# Tuning an antibody Fv against ThiS

The starting design was an antibody Fv that sat across the strands and adjoining loops of the sulfur carrier protein ThiS from Aeropyrum. All structures here were computed, so read every effect on binding as a prediction rather than a measurement.

Target: MSVTGGQAIKVRLVPEGGERVIQAERPLKAGELLRMLGMNEEVAVVLRDGKPLLPEDLVSPGETVDVVRVLSGG

Starting design: VH: QVQLQQWGAGLLKPSETLSLTCAVYGGSISNYLLSWIRQPPGKGLEWIGEILDGIFTYYNPSLKSRVTMSVDTSKNQFSLKVSSVTAADTAVYFCARYDYRRPGEYVWGKGTTVTVSS VL: QSVLTQPPSASGTPGQRVSISCSGSSSNIGGSPVWWYQQLPGTAPKLLIFENNKRPSGVPDRFSGSKSGTSASLAISGLRSEDEADYYCAAFDISLSASVFGTGTKVTVL

Here is the predicted structure of the unmutated complex.
Amino acid sequence: MSVTGGQAIKVRLVPEGGERVIQAERPLKAGELLRMLGMNEEVAVVLRDGKPLLPEDLVSPGETVDVVRVLSGG
Amino acid sequence: QVQLQQWGAGLLKPSETLSLTCAVYGGSISNYLLSWIRQPPGKGLEWIGEILDGIFTYYNPSLKSRVTMSVDTSKNQFSLKVSSVTAADTAVYFCARYDYRRPGEYVWGKGTTVTVSS
Amino acid sequence: QSVLTQPPSASGTPGQRVSISCSGSSSNIGGSPVWWYQQLPGTAPKLLIFENNKRPSGVPDRFSGSKSGTSASLAISGLRSEDEADYYCAAFDISLSASVFGTGTKVTVL
């Protein structure tokens, strides 16, 4: 159920599993979403329907996306 | 019902390359977590690696220098190679597919026994 | 060598509750969801618990999981003879960038 028109973005964490809920009243850039999770585009990528998003791509309240940890150099 | 079938050479000599293949029936391998796990006789499970095709490959750090996983989407198969085997690589090897978008949906192969002669 | 530690064995009589601990660290159980697997003799492992305490379809509710800090626990209530198996916890370890299994616990039904 949405909260306060207060929609949320659901994030599934990969490969570790589990789900986080990020409160969002407006679309967030994928890079912003990663930083709210304590990550960044060097160590993670956001997938929508299995396709990687660019850090500038928007994720809207009500969406479920997957945040995938990736190995970065060193 | 998704099923995994796996095969490969079961008897190897030291220094040879172990090569195993896992085929997925009744489902896809694209956008699924694909894994290899092994279990030495009488011992516990050891993760070998995980792959999300086109996105990442993680390997067990203790094996990373000798392990390669690959995906062949045209055959709906994924594979494991372990180079320079020794007796320590003797184990039952399992492949597995996990649907990270439908948590709880996890399918394992039945295992392939690999013996490396001493 | 093993990152997640479990007792080597646990036992109970039919109908009892058996608990299995899994001890890890902040880089695995402390920051990542815990998985539990059941391995019946001679078979492949089967996912029993995901996301710390959730059961896949078909897993009886007498299996339950919990997590506190850097430790996790699997409980089997109403123990049955068919529960005699090896049980493994697992988690992704962020520092290793790898999934790790626990040392395994053999459950015996007396």

Numbering is sequential along each chain, and antibody residues are labeled heavy or light.

Heavy L52, I55 and F56 gathered around target V68, while heavy Y58 hydrogen-bonded to the backbone of target R69 and V70. Heavy L33 and Y100 covered target V14, and heavy R101 lay against target R12. The light chain mainly held the target's P15–G18 turn.

## The heavy loops over target V14 and V68

Heavy N31H with heavy L33F was predicted to destabilize the complex severely, leaving the start as the incumbent. Heavy N31 had only grazed target G50, whereas heavy L33 rested on target V14 and P15. A rigid ring may have crowded that spot, but the variant gave no reliable pose to check.

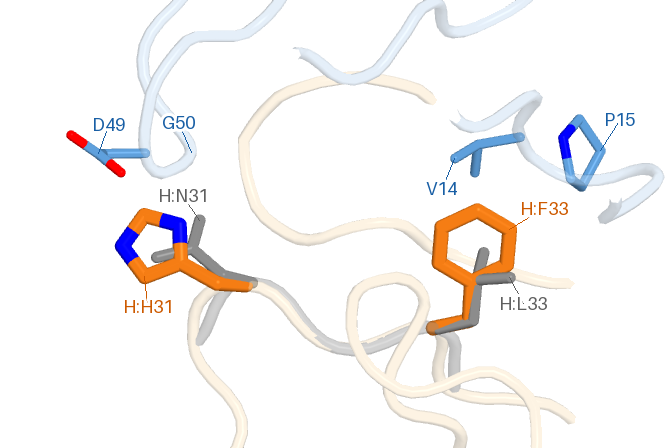
Heavy L33F and N31H are overlaid on the starting pose near target V14, P15 and G50, with old side chains gray, new ones orange and target residues blue. Only one of the repeated predictions is pictured each time, with dashes for its possible hydrogen bonds; a bond that most other predictions lack is treated as absent in the text.

Heavy F56L plus heavy T57V was predicted to stabilize the complex, and this variant became the incumbent. The leucine kept target V68 but gave up the ring's contacts with target V14 and P15, and heavy Y58 stopped packing against target V70. Heavy V57 made a backbone hydrogen bond to target S72, where threonine had merely brushed target L71. Either reduced bulk or that bond could have helped.

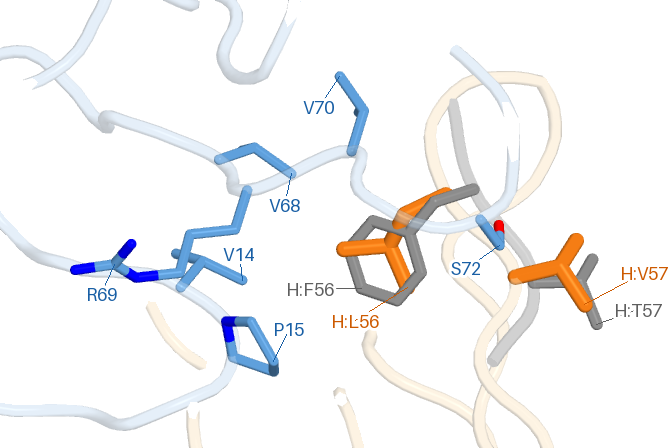
Heavy F56L and T57V are shown with target V14, P15, V68 and S72.

Pairing heavy Y100N with light F92N was predicted to destabilize the complex greatly. Heavy Y100 had lain against target V14 and D66, and light F92 against target P15 and E16. No dependable pose emerged, but small polar amides probably could not replace those broad aromatic surfaces.

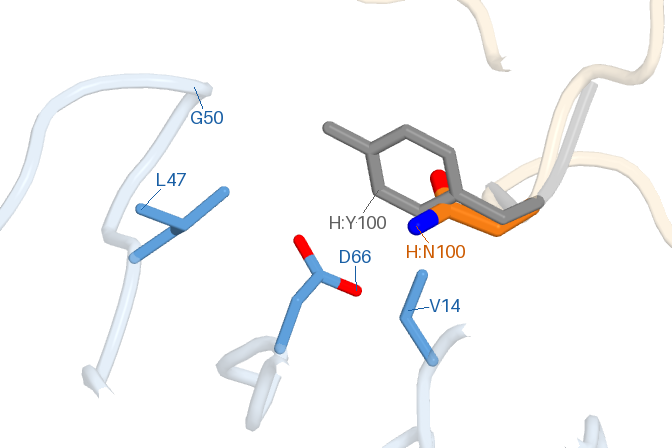
Heavy Y100N is overlaid on the incumbent's pose beside target V14 and D66.

For heavy Y100F with heavy R101S, the prediction was a less stable complex. Phenylalanine retained target V14 and D66 and added a backbone hydrogen bond to target R12. However, serine scarcely reached target R12, and heavy L33 lost target V14. The lost packing may have outweighed the new bond.

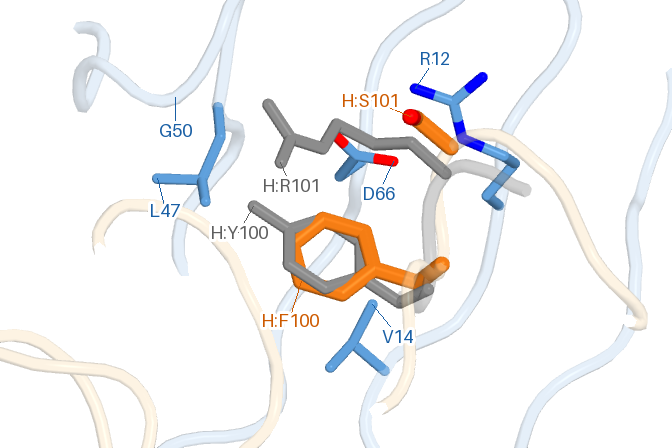
Heavy Y100F and R101S appear with target R12, V14 and D66.

Heavy L56Y and heavy Y100T together were predicted to destabilize the complex sharply. The variant could not be placed with confidence. Threonine likely covered target V14 and D66 poorly, while tyrosine returned bulk to the space by target V68.

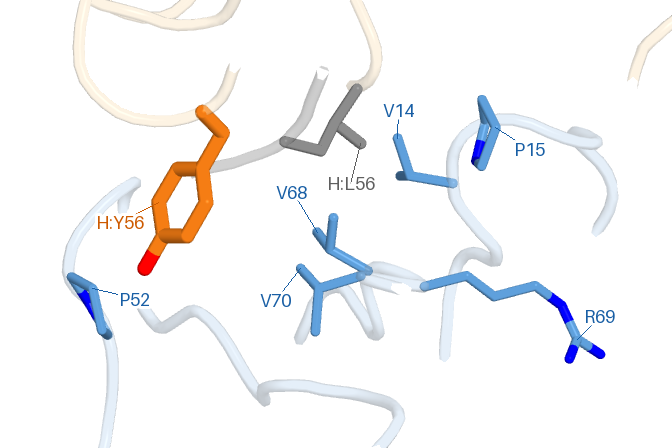
Heavy L56Y is overlaid on the incumbent's pose near target P15, V68 and V70.

Combining heavy L56V with light E51N brought a large predicted destabilization. Both mutations shortened contacting side chains, which may have left gaps at target V68 and G18, respectively. Without a trustworthy pose, the cause stayed open.

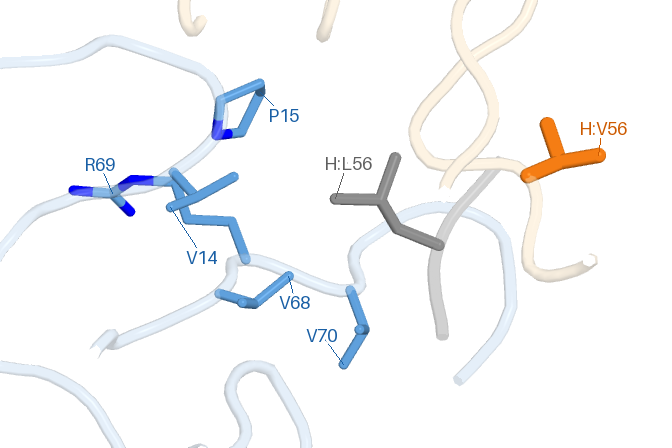
Heavy L56V is set on the incumbent's pose beside target V68, R69 and V70.

Heavy L33G with heavy L52H was predicted to leave the complex far less stable. Glycine removed the side chain covering target V14 and P15, and histidine put a polar ring where leucine had met target V68. Lost hydrophobic packing was a plausible cause, though no convincing pose showed it.

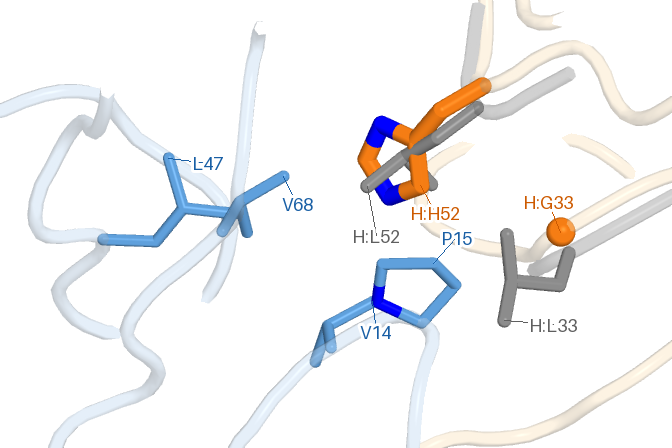
Heavy L52H and L33G are overlaid on the incumbent's pose by target V14, P15 and V68.

## CDR-H2 and the surrounding loops

Heavy V57T, a reversion, together with heavy Y58L was predicted to stabilize the complex, and both were carried forward. The contacts did not readily explain this. Hydrogen bonds to target R69, V70 and S72 disappeared, and heavy L58 only skimmed target P15, although heavy L56 now packed against that proline. Perhaps removing the ring let the loop settle more comfortably.

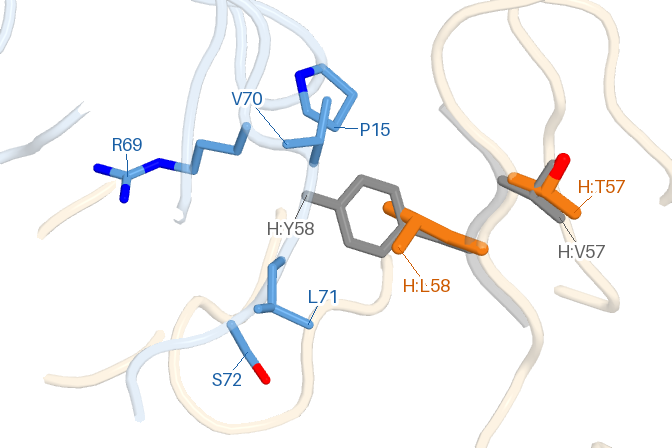
Heavy Y58L and V57T are shown with target P15 and R69 through S72.

The variant carrying heavy N31H and heavy I55L was predicted to destabilize the complex badly. The pose shifted, with histidine meeting target P52 and heavy position 55 trading target L47 and V68 for target P52 and L54. Isoleucine branches nearer the backbone than leucine, and that shape may have suited the original hydrophobic patch.

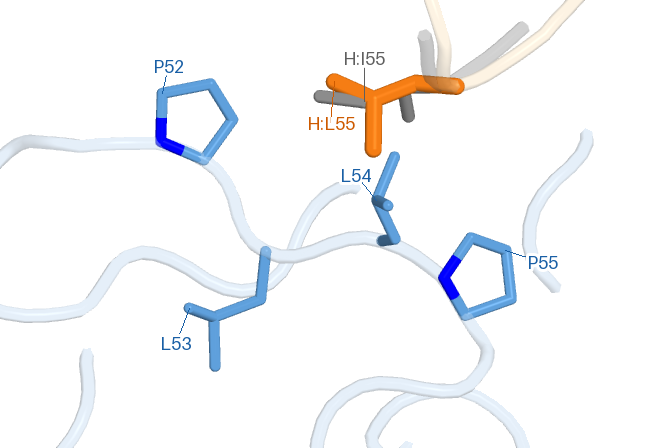
Heavy I55L appears near target P52 and L54, with the incumbent overlaid on the variant's pose.

With heavy R101Q and light F92M, predicted stability fell steeply. The Fv adopted a different pose: glutamine met target L47 instead of R12, and methionine met target V43 and L71 instead of P15 and E16. One or both original side chains probably helped set the orientation.

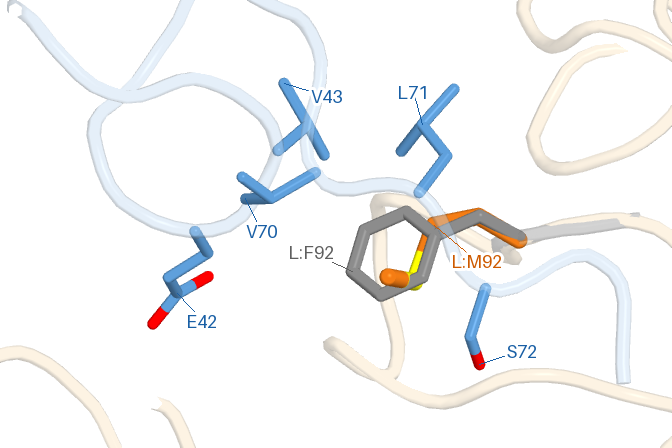
Light F92M appears near target V43 and L71, with the incumbent overlaid on the variant's pose.

Heavy E50D plus heavy L56S was predicted to stabilize the complex, giving a new incumbent. Serine surrendered leucine's contacts with target P15 and V68, kept target V70, and hydrogen-bonded to the backbone of target R69. Aspartate, like glutamate, hardly touched target P15. Meanwhile, heavy L58 settled onto target P15 and light F92 reached target R69. A small hydroxyl side chain may suit this exposed backbone, though neither mutation was tested alone.

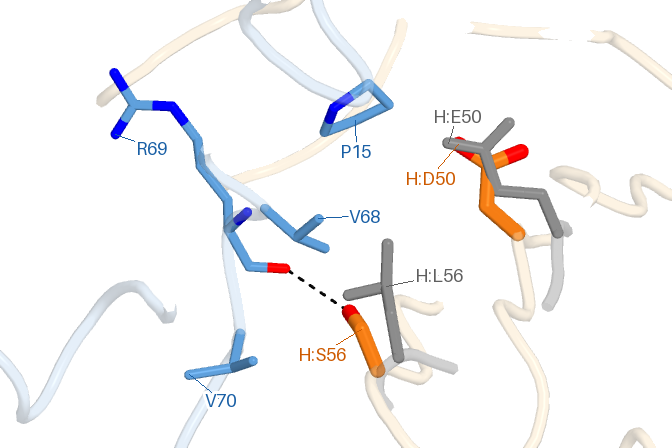
Heavy L56S and E50D are shown with target P15, V68, R69 and V70.

## The target's E16 turn and the interface rim

Heavy L58Y with light P33G was predicted to destabilize the complex strongly. Leucine had contacted target P15 and L71, and proline target E16 and G17. No reliable pose was found, but tyrosine may have crowded the interface while glycine loosened CDR-L1.

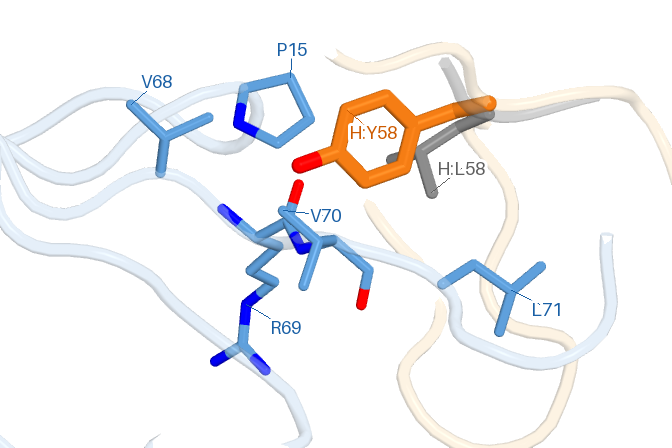
Heavy L58Y is overlaid on the incumbent's pose near target P15, R69 and L71.

Light P33S and light S97G left predicted stability essentially unchanged, so the incumbent stayed. The new serine hydrogen-bonded to the backbone of target E16, G17 and G18, and light S32 gained packing against target E16. In exchange, light W35 lost its bond to target E16, heavy L33 lost target P15, and light position 97 lost its faint touch on target L71. Gains and losses apparently canceled.

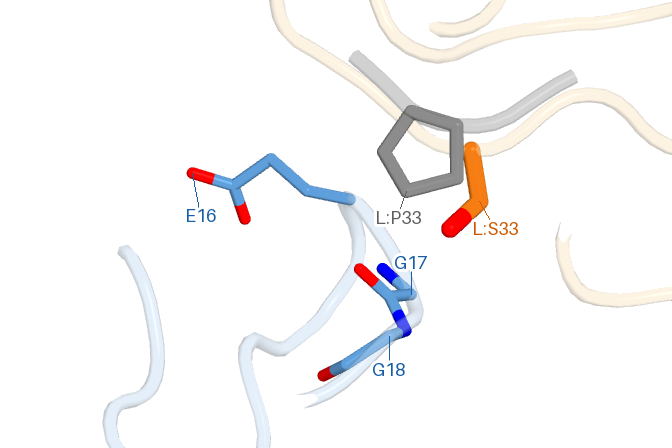
Light P33S is shown beside target E16, G17 and G18.

Heavy I55L, this time with light S32K, was predicted to make the complex much less stable. Lysine formed a salt bridge with target E16, which serine had only brushed, but also approached the like-charged target R69. The pose shifted, and heavy L55 kept target L47 and P52 but missed V68. Both variants carrying heavy I55L lost that contact, suggesting that it mattered.

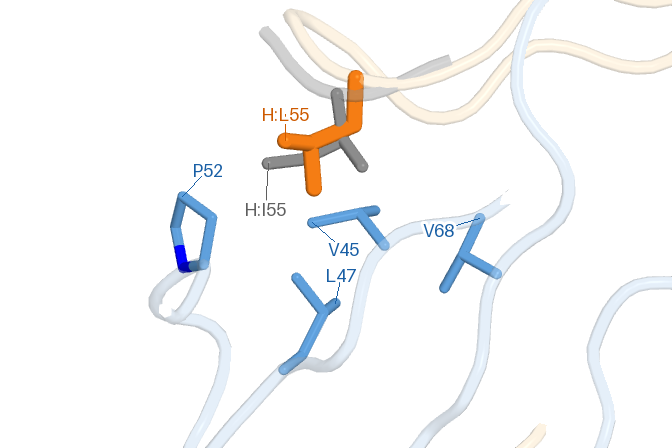
Heavy I55L appears with target L47, P52 and V68.

Light F92Y with light S97G was predicted to be roughly neutral and was not kept. Tyrosine preserved the contacts with target P15, E16 and R69, suggesting room for a hydroxyl on the ring. Glycine grazed target S72 rather than L71, and heavy L58 picked up target R69.

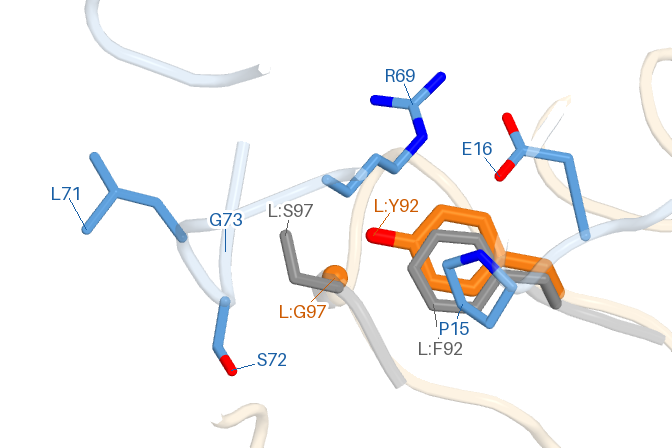
Light F92Y and S97G are shown with target P15, E16, R69 and S72.

Restoring the starting aromatics through heavy S56F and heavy L58Y was predicted to destabilize the complex severely. This removed the hydroxyl suited to the target's R69 backbone and replaced the leucine on target P15 and L71. Crowding was plausible but unconfirmed, since no credible pose emerged, even though the start had accommodated both rings alongside heavy E50.

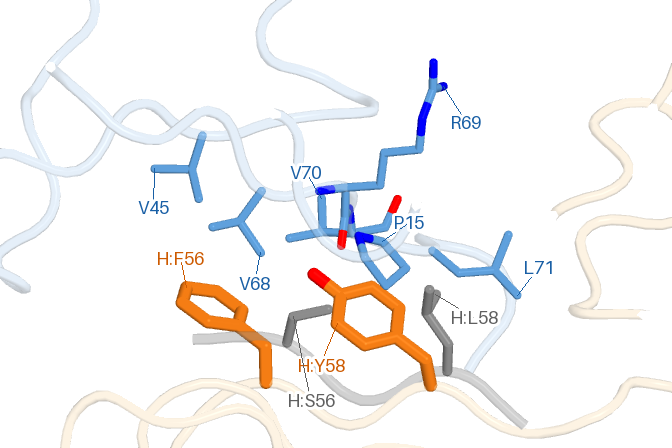
Heavy L58Y and S56F are overlaid on the incumbent's pose near target P15, R69, V70 and L71.

Heavy N31Q plus heavy R101K made little difference to predicted stability, and the incumbent remained. Glutamine rested more fully on target G50, while lysine kept the contact with target R12. Since that contact paired two positive residues, it probably depended on their long aliphatic stems.

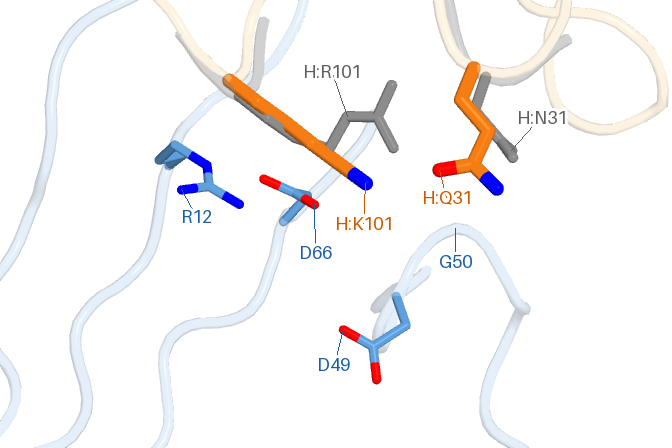
Heavy R101K and N31Q appear with target R12 and G50.

## The whole interface

The best design came from the heavy E50D and L56S variant. It differed from the start by heavy E50D, F56S and Y58L, and was predicted to form a far more stable complex, with a confidently modeled interface.

Final design: VH: QVQLQQWGAGLLKPSETLSLTCAVYGGSISNYLLSWIRQPPGKGLEWIGDILDGISTLYNPSLKSRVTMSVDTSKNQFSLKVSSVTAADTAVYFCARYDYRRPGEYVWGKGTTVTVSS VL: QSVLTQPPSASGTPGQRVSISCSGSSSNIGGSPVWWYQQLPGTAPKLLIFENNKRPSGVPDRFSGSKSGTSASLAISGLRSEDEADYYCAAFDISLSASVFGTGTKVTVL

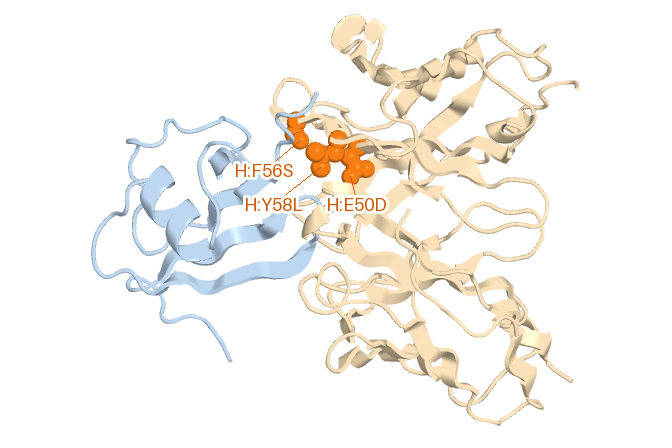
The whole final complex is shown with the target pale blue, the Fv pale orange and side chains that differ from the start as orange spheres.

Against ThiS, the predictions favored aliphatic cover for the hydrophobic patches: heavy L33 on target V14 and P15, heavy L52 on target V68, and heavy I55 on target L47, P52 and V68. Beside the target's R69–L71 stretch they favored smaller side chains, with serine at heavy 56 bonding to the backbone and leucine at heavy 58 supplying packing. They also favored aromatics at heavy 100 and light 92, and a long arginine or lysine at heavy 101. Light P33, W35 and E51 held the target's E16–G18 turn.

Because mutations came in pairs, these individual preferences remain inferences. On that basis, the predictions argued against rings at heavy 56 and 58, leucine at heavy 55, large size changes at heavy 33, and removing the ring from heavy 100 or light 92.